The target is a DUF2452 domain-containing protein.

Target sequence: MTTPTIKPANPQGKGCVAVLDSLQQVKTQLQAPAKNIRQISGELFTSLFILSSQIRFKPTRGQTYWLYFKDKRYRLSLIAPEQWLPAQYGRYIGACELQTDLTWTLALSGDCSTDHALMLEIARQRLELEEKMQQAEKIDDVLPVYVATLPFYSRVLAAALADSLKQSMQKSGISGLSFQQANKLLTNDNKE

Starting minibinder sequence: GNDGLKVTITVKDGRIYIEAEASSEDMKENIMEVVEYFQGEPATKETLNMLNQSVQRVRDHFAQ

The predicted pose of the binder on its target:
Amino acid sequence: MTTPTIKPANPQGKGCVAVLDSLQQVKTQLQAPAKNIRQISGELFTSLFILSSQIRFKPTRGQTYWLYFKDKRYRLSLIAPEQWLPAQYGRYIGACELQTDLTWTLALSGDCSTDHALMLEIARQRLELEEKMQQAEKIDDVLPVYVATLPFYSRVLAAALADSLKQSMQKSGISGLSFQQANKLLTNDNKE
Amino acid sequence: GNDGLKVTITVKDGRIYIEAEASSEDMKENIMEVVEYFQGEPATKETLNMLNQSVQRVRDHFAQ
């Protein structure tokens, strides 16, 4: 009996594909909930914002991590802002949590939520994502199935995010629709 | 032999000095974040407590 030749010294794409197949099996166990287009858009943005930071550990579902900005870079850390002396970590942005459905939440710090320049920049980035969703033939096309520019942990988590949101879209009946079609369903639900 | 993370804290002339050894590059980067932040700081009840808690958080995460 010979073992398979599964040497992982492959380009990033091959490694991400194998992990994606494994995560598809886990996704079935996770059972992502149905979500409307507003939820999909917000959760996609928030998750990508966090996953674009430097992450040097494997995040665990249900645990809190802290996002900082220093030297023009975002960094996710195991260390809460009260566990450091002020001044050296740069700016504390907020608390992040990886949810059971593999989406992320971000609770902005009080100082950041009142920083007009920061909030405008975040709003600009969110608008850029929404514009991409509006221009895509299908909302499915903007999901981060493979993002070559992300580090390994972030690529794996982005692929897991894509699978989770895809499942949510399938359960809500908006998978395969354009942004306008999916948004029209939300409007019809709120007719009254 | 060890759990892959060894942190030695020395107080000299009222200041904190830290040496750390880590078995993986990821663990090393995370513990060095703590080390660089506290290195040379005054050794008080508060700073030592914050340091110990931060080291323990890193240790706990990589022990899982």

All structures and binding outcomes here are computed predictions rather than measurements.

## Candidate 1: E29F

Glu29, in the binder's first helix, forms a salt bridge with target Arg56. Could E29F boost affinity?

Result: Yes, predicted binding improves, making this the running best. Phe29 packs against target Gln54 and Arg56, and its broad ring probably repays the lost charge pairing.

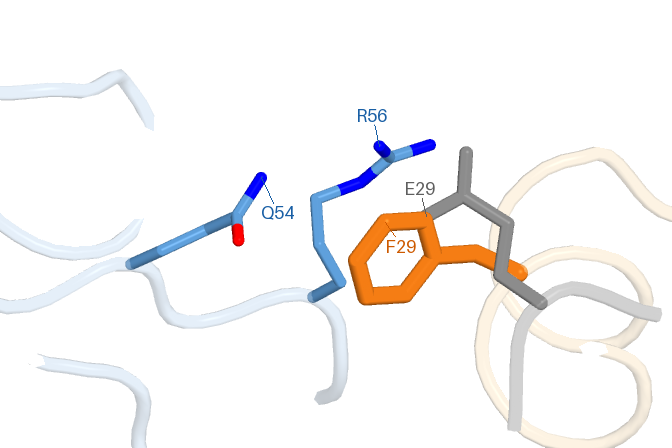
E29F beside target Gln54 and Arg56, with the old side chain gray, the new one orange and target residues blue. These views use one predicted model apiece and draw its polar contacts as dashes; a bond that most other predictions lack is treated as absent in the text.

## Candidate 2: S54L+Q64Y

Binder Ser54, in the second helix, touches target Ile79 and hydrogen-bonds to the Gln83 backbone, while the terminal Gln64 bonds to target Thr60. Does S54L+Q64Y compromise binding?

Result: Yes, severely, in the prediction. Both hydrogen bonds disappear, as does one from binder His61 to the target Lys58 backbone. Leu54 rests against target Gln83, and Tyr64 grazes Lys58. Leucine's bulk may shift the helix, but either mutation could be responsible.

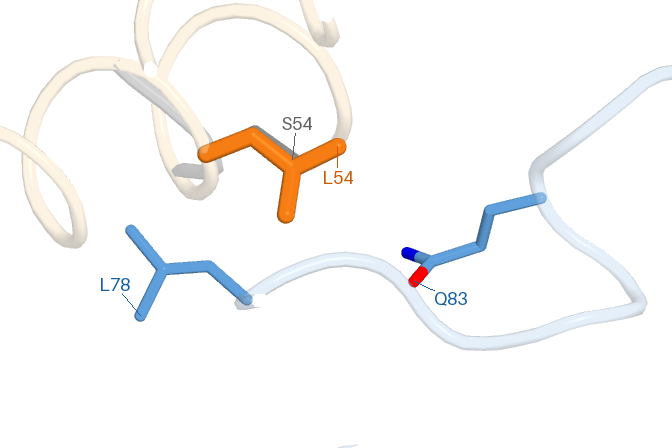
S54L near target Leu78 and Gln83, with the old binder laid onto the new pose.

## Candidate 3: Y37M

Tyr37, in the binder's first helix, lies against target Trp84, Gln88 and Tyr89 and hydrogen-bonds to Lys70 and Gln88. Might Y37M hold the target more firmly?

Result: Yes, the modelled hold is firmer, and Y37M joins E29F in the running best. Met37 loses the hydrogen bonds but keeps Trp84 and Gln88, while binder Phe38 gains target Leu85. A flexible, nonpolar chain may settle more easily against this patch.

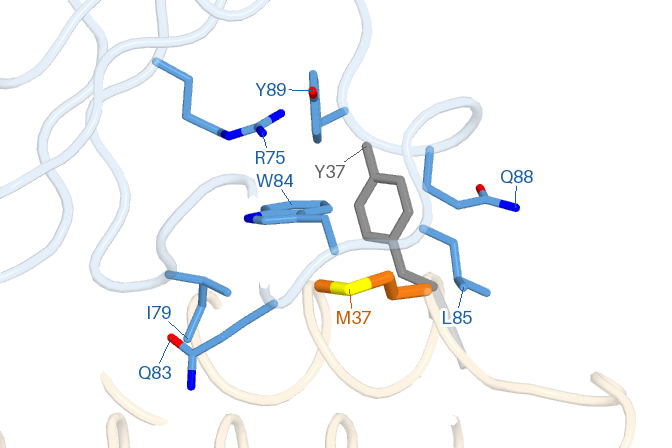
Y37M among target Trp84, Leu85, Gln88 and Tyr89.

## Candidate 4: N30A

Asn30, in the binder's first helix, hydrogen-bonds to the target Arg56 backbone and touches Leu78. Is the binder improved by N30A?

Result: It appears not; predicted binding worsens greatly. Ala30 only brushes Leu78, and binder Asp26 loses its salt bridge to Arg56. The missing backbone bond probably anchors this end of the helix.

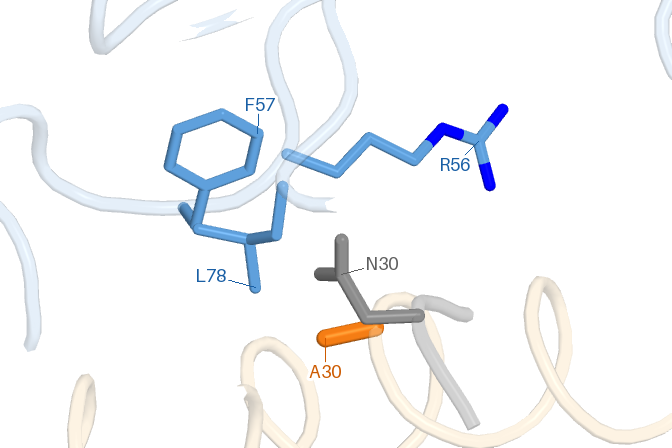
N30A beside target Arg56, Phe57 and Leu78.

## Candidate 5: N30Q+V34M

One turn beyond binder Asn30 and its backbone bond, Val34 touches target Ile79. Tighter or looser binding after N30Q+V34M?

Result: Much looser, by prediction, with no reliable placement of the binder. Longer side chains may crowd a close fit, though their separate effects are unknown.

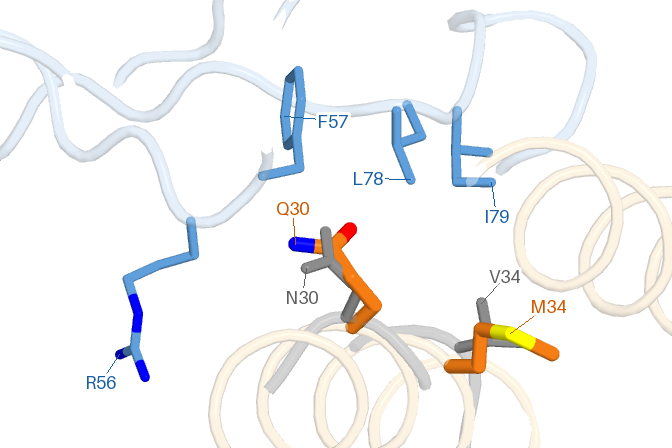
N30Q+V34M laid onto the earlier pose, near target Arg56, Leu78 and Ile79.

## Candidate 6: M37I

Binder Met37 nestles against target Trp84 and Gln88. Could M37I strengthen binding?

Result: No, it is expected to weaken it sharply, and the complex cannot be modelled with confidence. Isoleucine branches next to the backbone, unlike methionine or tyrosine, so shape may matter more here than hydrophobicity alone.

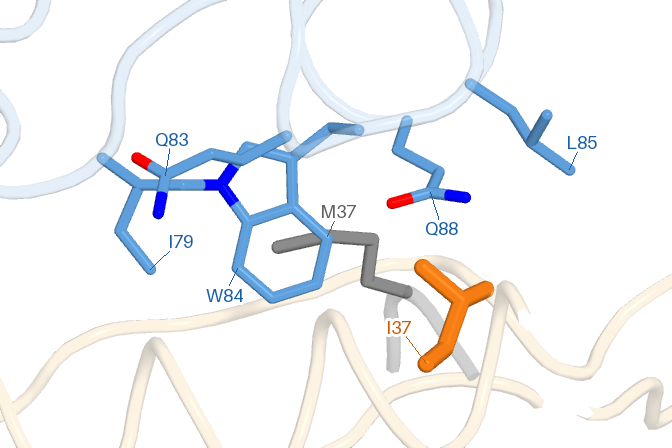
M37I near target Trp84, Leu85 and Gln88.

## Candidate 7: H61W

His61, in the binder's second helix, sits among target Phe57, Tyr65 and Leu78 and hydrogen-bonds to the Lys58 backbone. Does H61W compromise binding relative to the running best?

Result: Yes, the predicted loss is large. Trp61 keeps those packing partners and adds target Gln63, but lacks the backbone bond, which extra surface apparently cannot replace.

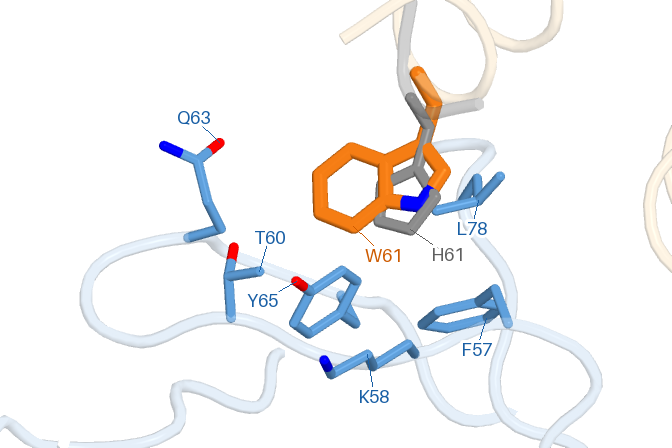
H61W among target Phe57, Lys58, Gln63, Tyr65 and Leu78.

## Candidate 8: H61I

Binder His61 offers a flat ring to the target's aromatic Phe57 and Tyr65. Would H61I leave the target more firmly bound?

Result: No, far less firmly, according to the prediction. The binder's position becomes uncertain, perhaps because isoleucine supplies neither the ring nor a side-chain hydrogen bond.

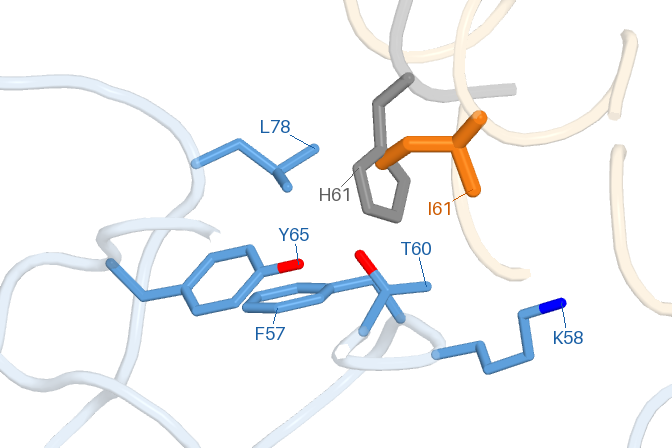
H61I beside target Phe57, Lys58, Tyr65 and Leu78.

## Candidate 9: H61S

Binder His61 also uses its polarity, in the bond to target Lys58. Is the design improved by H61S?

Result: It appears not; computed binding is far worse, and no dependable arrangement emerges. Serine is polar, but probably too short to reach that backbone or fill the site.

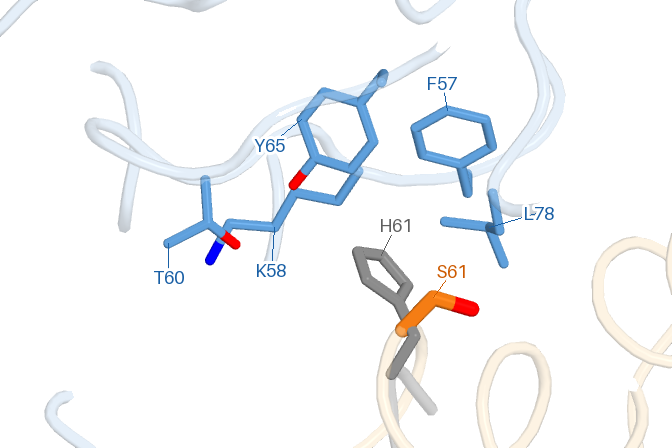
H61S laid onto the earlier pose, near target Phe57, Lys58 and Tyr65.

## Candidate 10: F38D+Q53L

Phe38, in the binder's first helix, contacts target Leu85, while Gln53, in the second, skims target Gln83. Tighter or looser after F38D+Q53L?

Result: Far looser in the model, which finds no trustworthy binding geometry. Placing aspartate's charge beside a nonpolar leucine is a plausible cause, but Q53L may contribute.

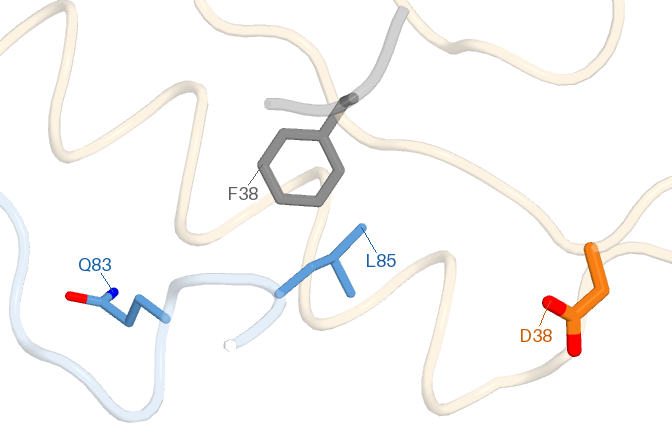
F38D laid onto the earlier pose, beside target Gln83 and Leu85.

## Candidate 11: E25L

Glu25, early in the binder's first helix, makes only glancing contact with target Arg56. Could E25L raise affinity?

Result: No, predicted affinity falls. Leu25 is just as peripheral, and the contacts, which show only gains elsewhere, do not explain the drop. Longer-range attraction between glutamate and Arg56 may matter.

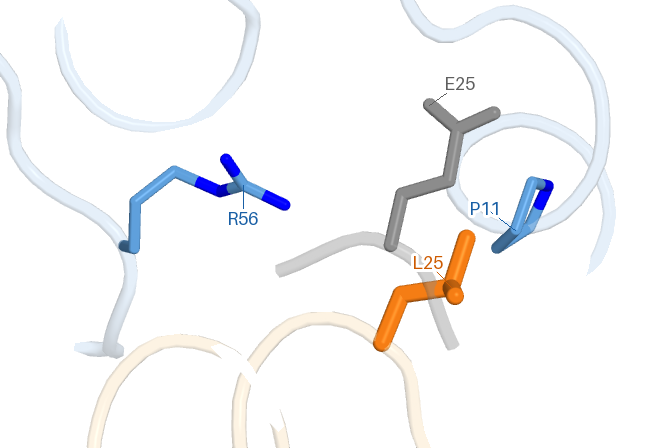
E25L with target Pro11 and Arg56.

## Candidate 12: F29Y

Binder Phe29 lies against target Gln54 and Arg56. Does F29Y compromise binding?

Result: No, it roughly matches the running best in the prediction, and Phe29 stays. Tyr29 preserves the packing and adds a hydrogen bond to Gln54, which may merely replace bonds to water.

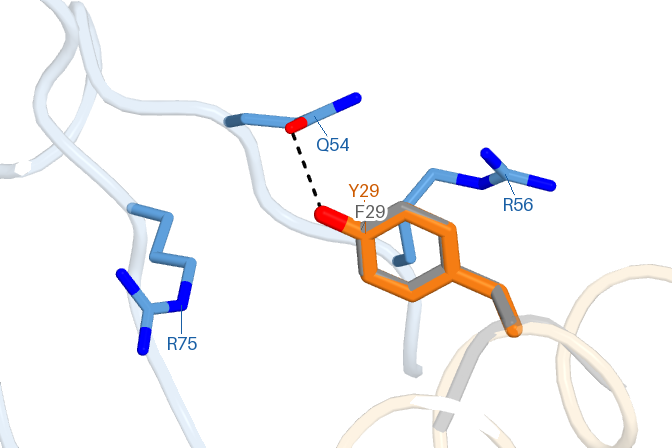
F29Y near target Gln54, Arg56 and Arg75.

## Candidate 13: E33K

Glu33, in the binder's first helix, forms a salt bridge with target Arg75, hydrogen-bonds to Ser77 and touches Trp84. Might E33K give a firmer hold?

Result: No, the modelled hold is weaker. Lys33 reaches target Tyr89 but loses both polar interactions and brings a positive charge near Arg75, which likely repels it.

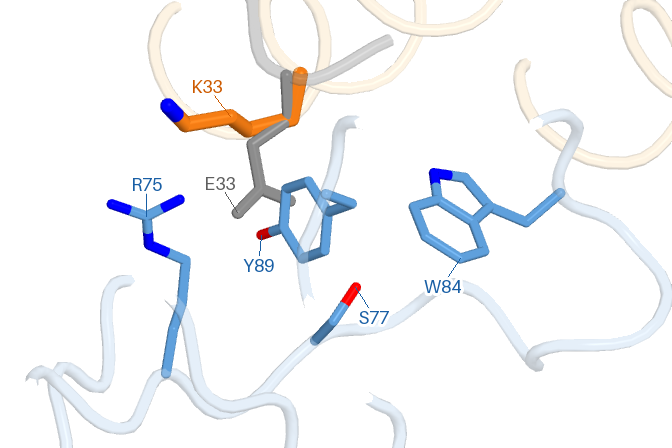
E33K among target Arg75, Ser77, Trp84 and Tyr89.

## Candidate 14: E33F+M50L

Binder Glu33 pairs with target Arg75, and Met50, in the second helix, leans on target Gln83 and Trp84. Is the binder improved by E33F+M50L?

Result: It appears not; predicted binding drops steeply. Phe33 touches target Arg75, Ser77 and Tyr89, Leu50 keeps only Gln83, and binder Phe38 and Glu41 lose target Leu85. The missing salt bridge and thinner packing may both contribute.

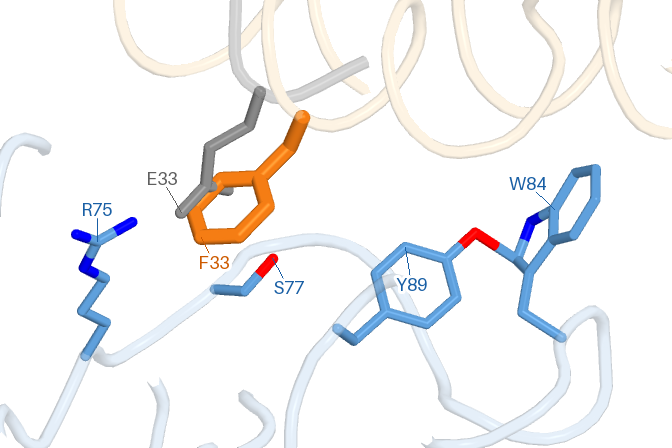
E33F beside target Arg75, Ser77, Trp84 and Tyr89.

## Candidate 15: M50K+S54A

Binder Met50 contacts target Gln83 and Trp84, while binder Ser54 meets target Ile79 and bonds to the Gln83 backbone. Tighter or looser after M50K+S54A?

Result: Tighter, by prediction, and both mutations enter the running best. Lys50 hydrogen-bonds to the target Glu82 backbone and lies along Leu85. Ala54 gives up serine's bond but keeps Ile79. Lysine's reach and alanine's compact, helix-favoring shape could each help, so neither gets sole credit.

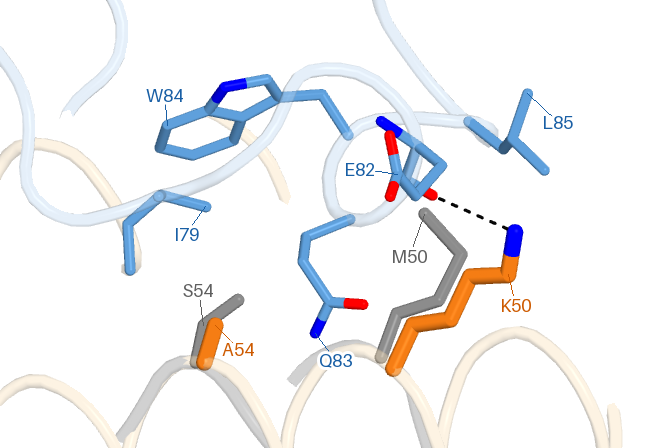
M50K+S54A near target Ile79, Glu82, Gln83, Trp84 and Leu85.

## Candidate 16: H61M

Binder His61 still bonds to the target Lys58 backbone amid Phe57, Tyr65 and Leu78. Could H61M boost binding?

Result: No, a large reduction is predicted. Met61 retains the packing without the hydrogen bond, and binder Ala54 loses target Ile79. As with the other replacements, histidine's combination of fit and bonding seems hard to reproduce.

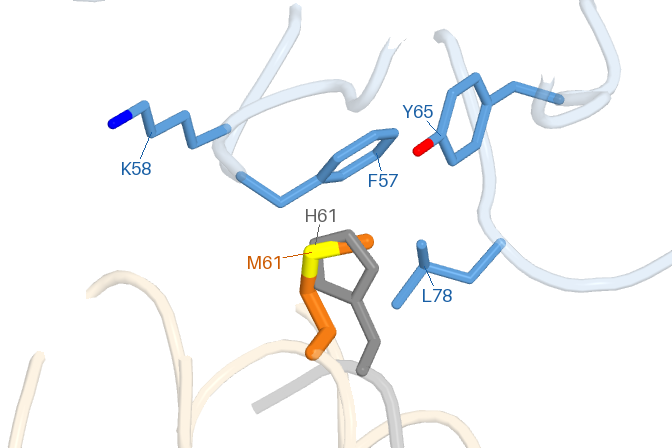
H61M among target Phe57, Lys58, Tyr65 and Leu78.

## What does this target want from a binder?

The best design overall carries E29F+Y37M+M50K+S54A and is predicted to bind far better than the start, with a confidently modelled interface.

Final sequence: GNDGLKVTITVKDGRIYIEAEASSEDMKFNIMEVVEMFQGEPATKETLNKLNQAVQRVRDHFAQ

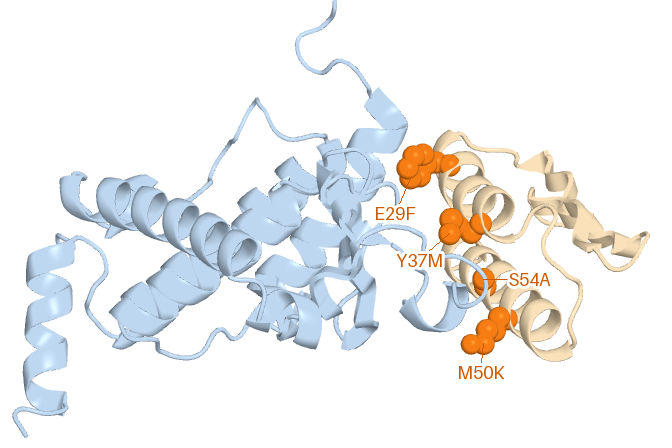
The whole final complex, with the target pale blue, the binder pale orange and side chains that differ from the start as orange spheres.

The predictions favor hydrogen bonds to the target's backbone, above all from binder Asn30 to Arg56 and from binder His61 to Lys58. Binder Lys50 and Arg57 make similar bonds, though Arg57 is never varied.

Along the binder's first helix, they favor an aromatic ring at 29 against target Gln54 and Arg56, glutamate at 33 opposite target Arg75, and flexible methionine at 37. That methionine joins binder Val34 and Phe38 in nonpolar packing around target Trp84. On the second helix, they favor lysine at 50 paired with small alanine at 54.

They argue against replacing binder His61, trimming Asn30, reversing the charge at 33, or using isoleucine at 37 or leucine at 25. Extra bulk at 30, 34 or 54, phenylalanine at 33 and aspartate at 38 also look risky, although that evidence comes only from paired mutations.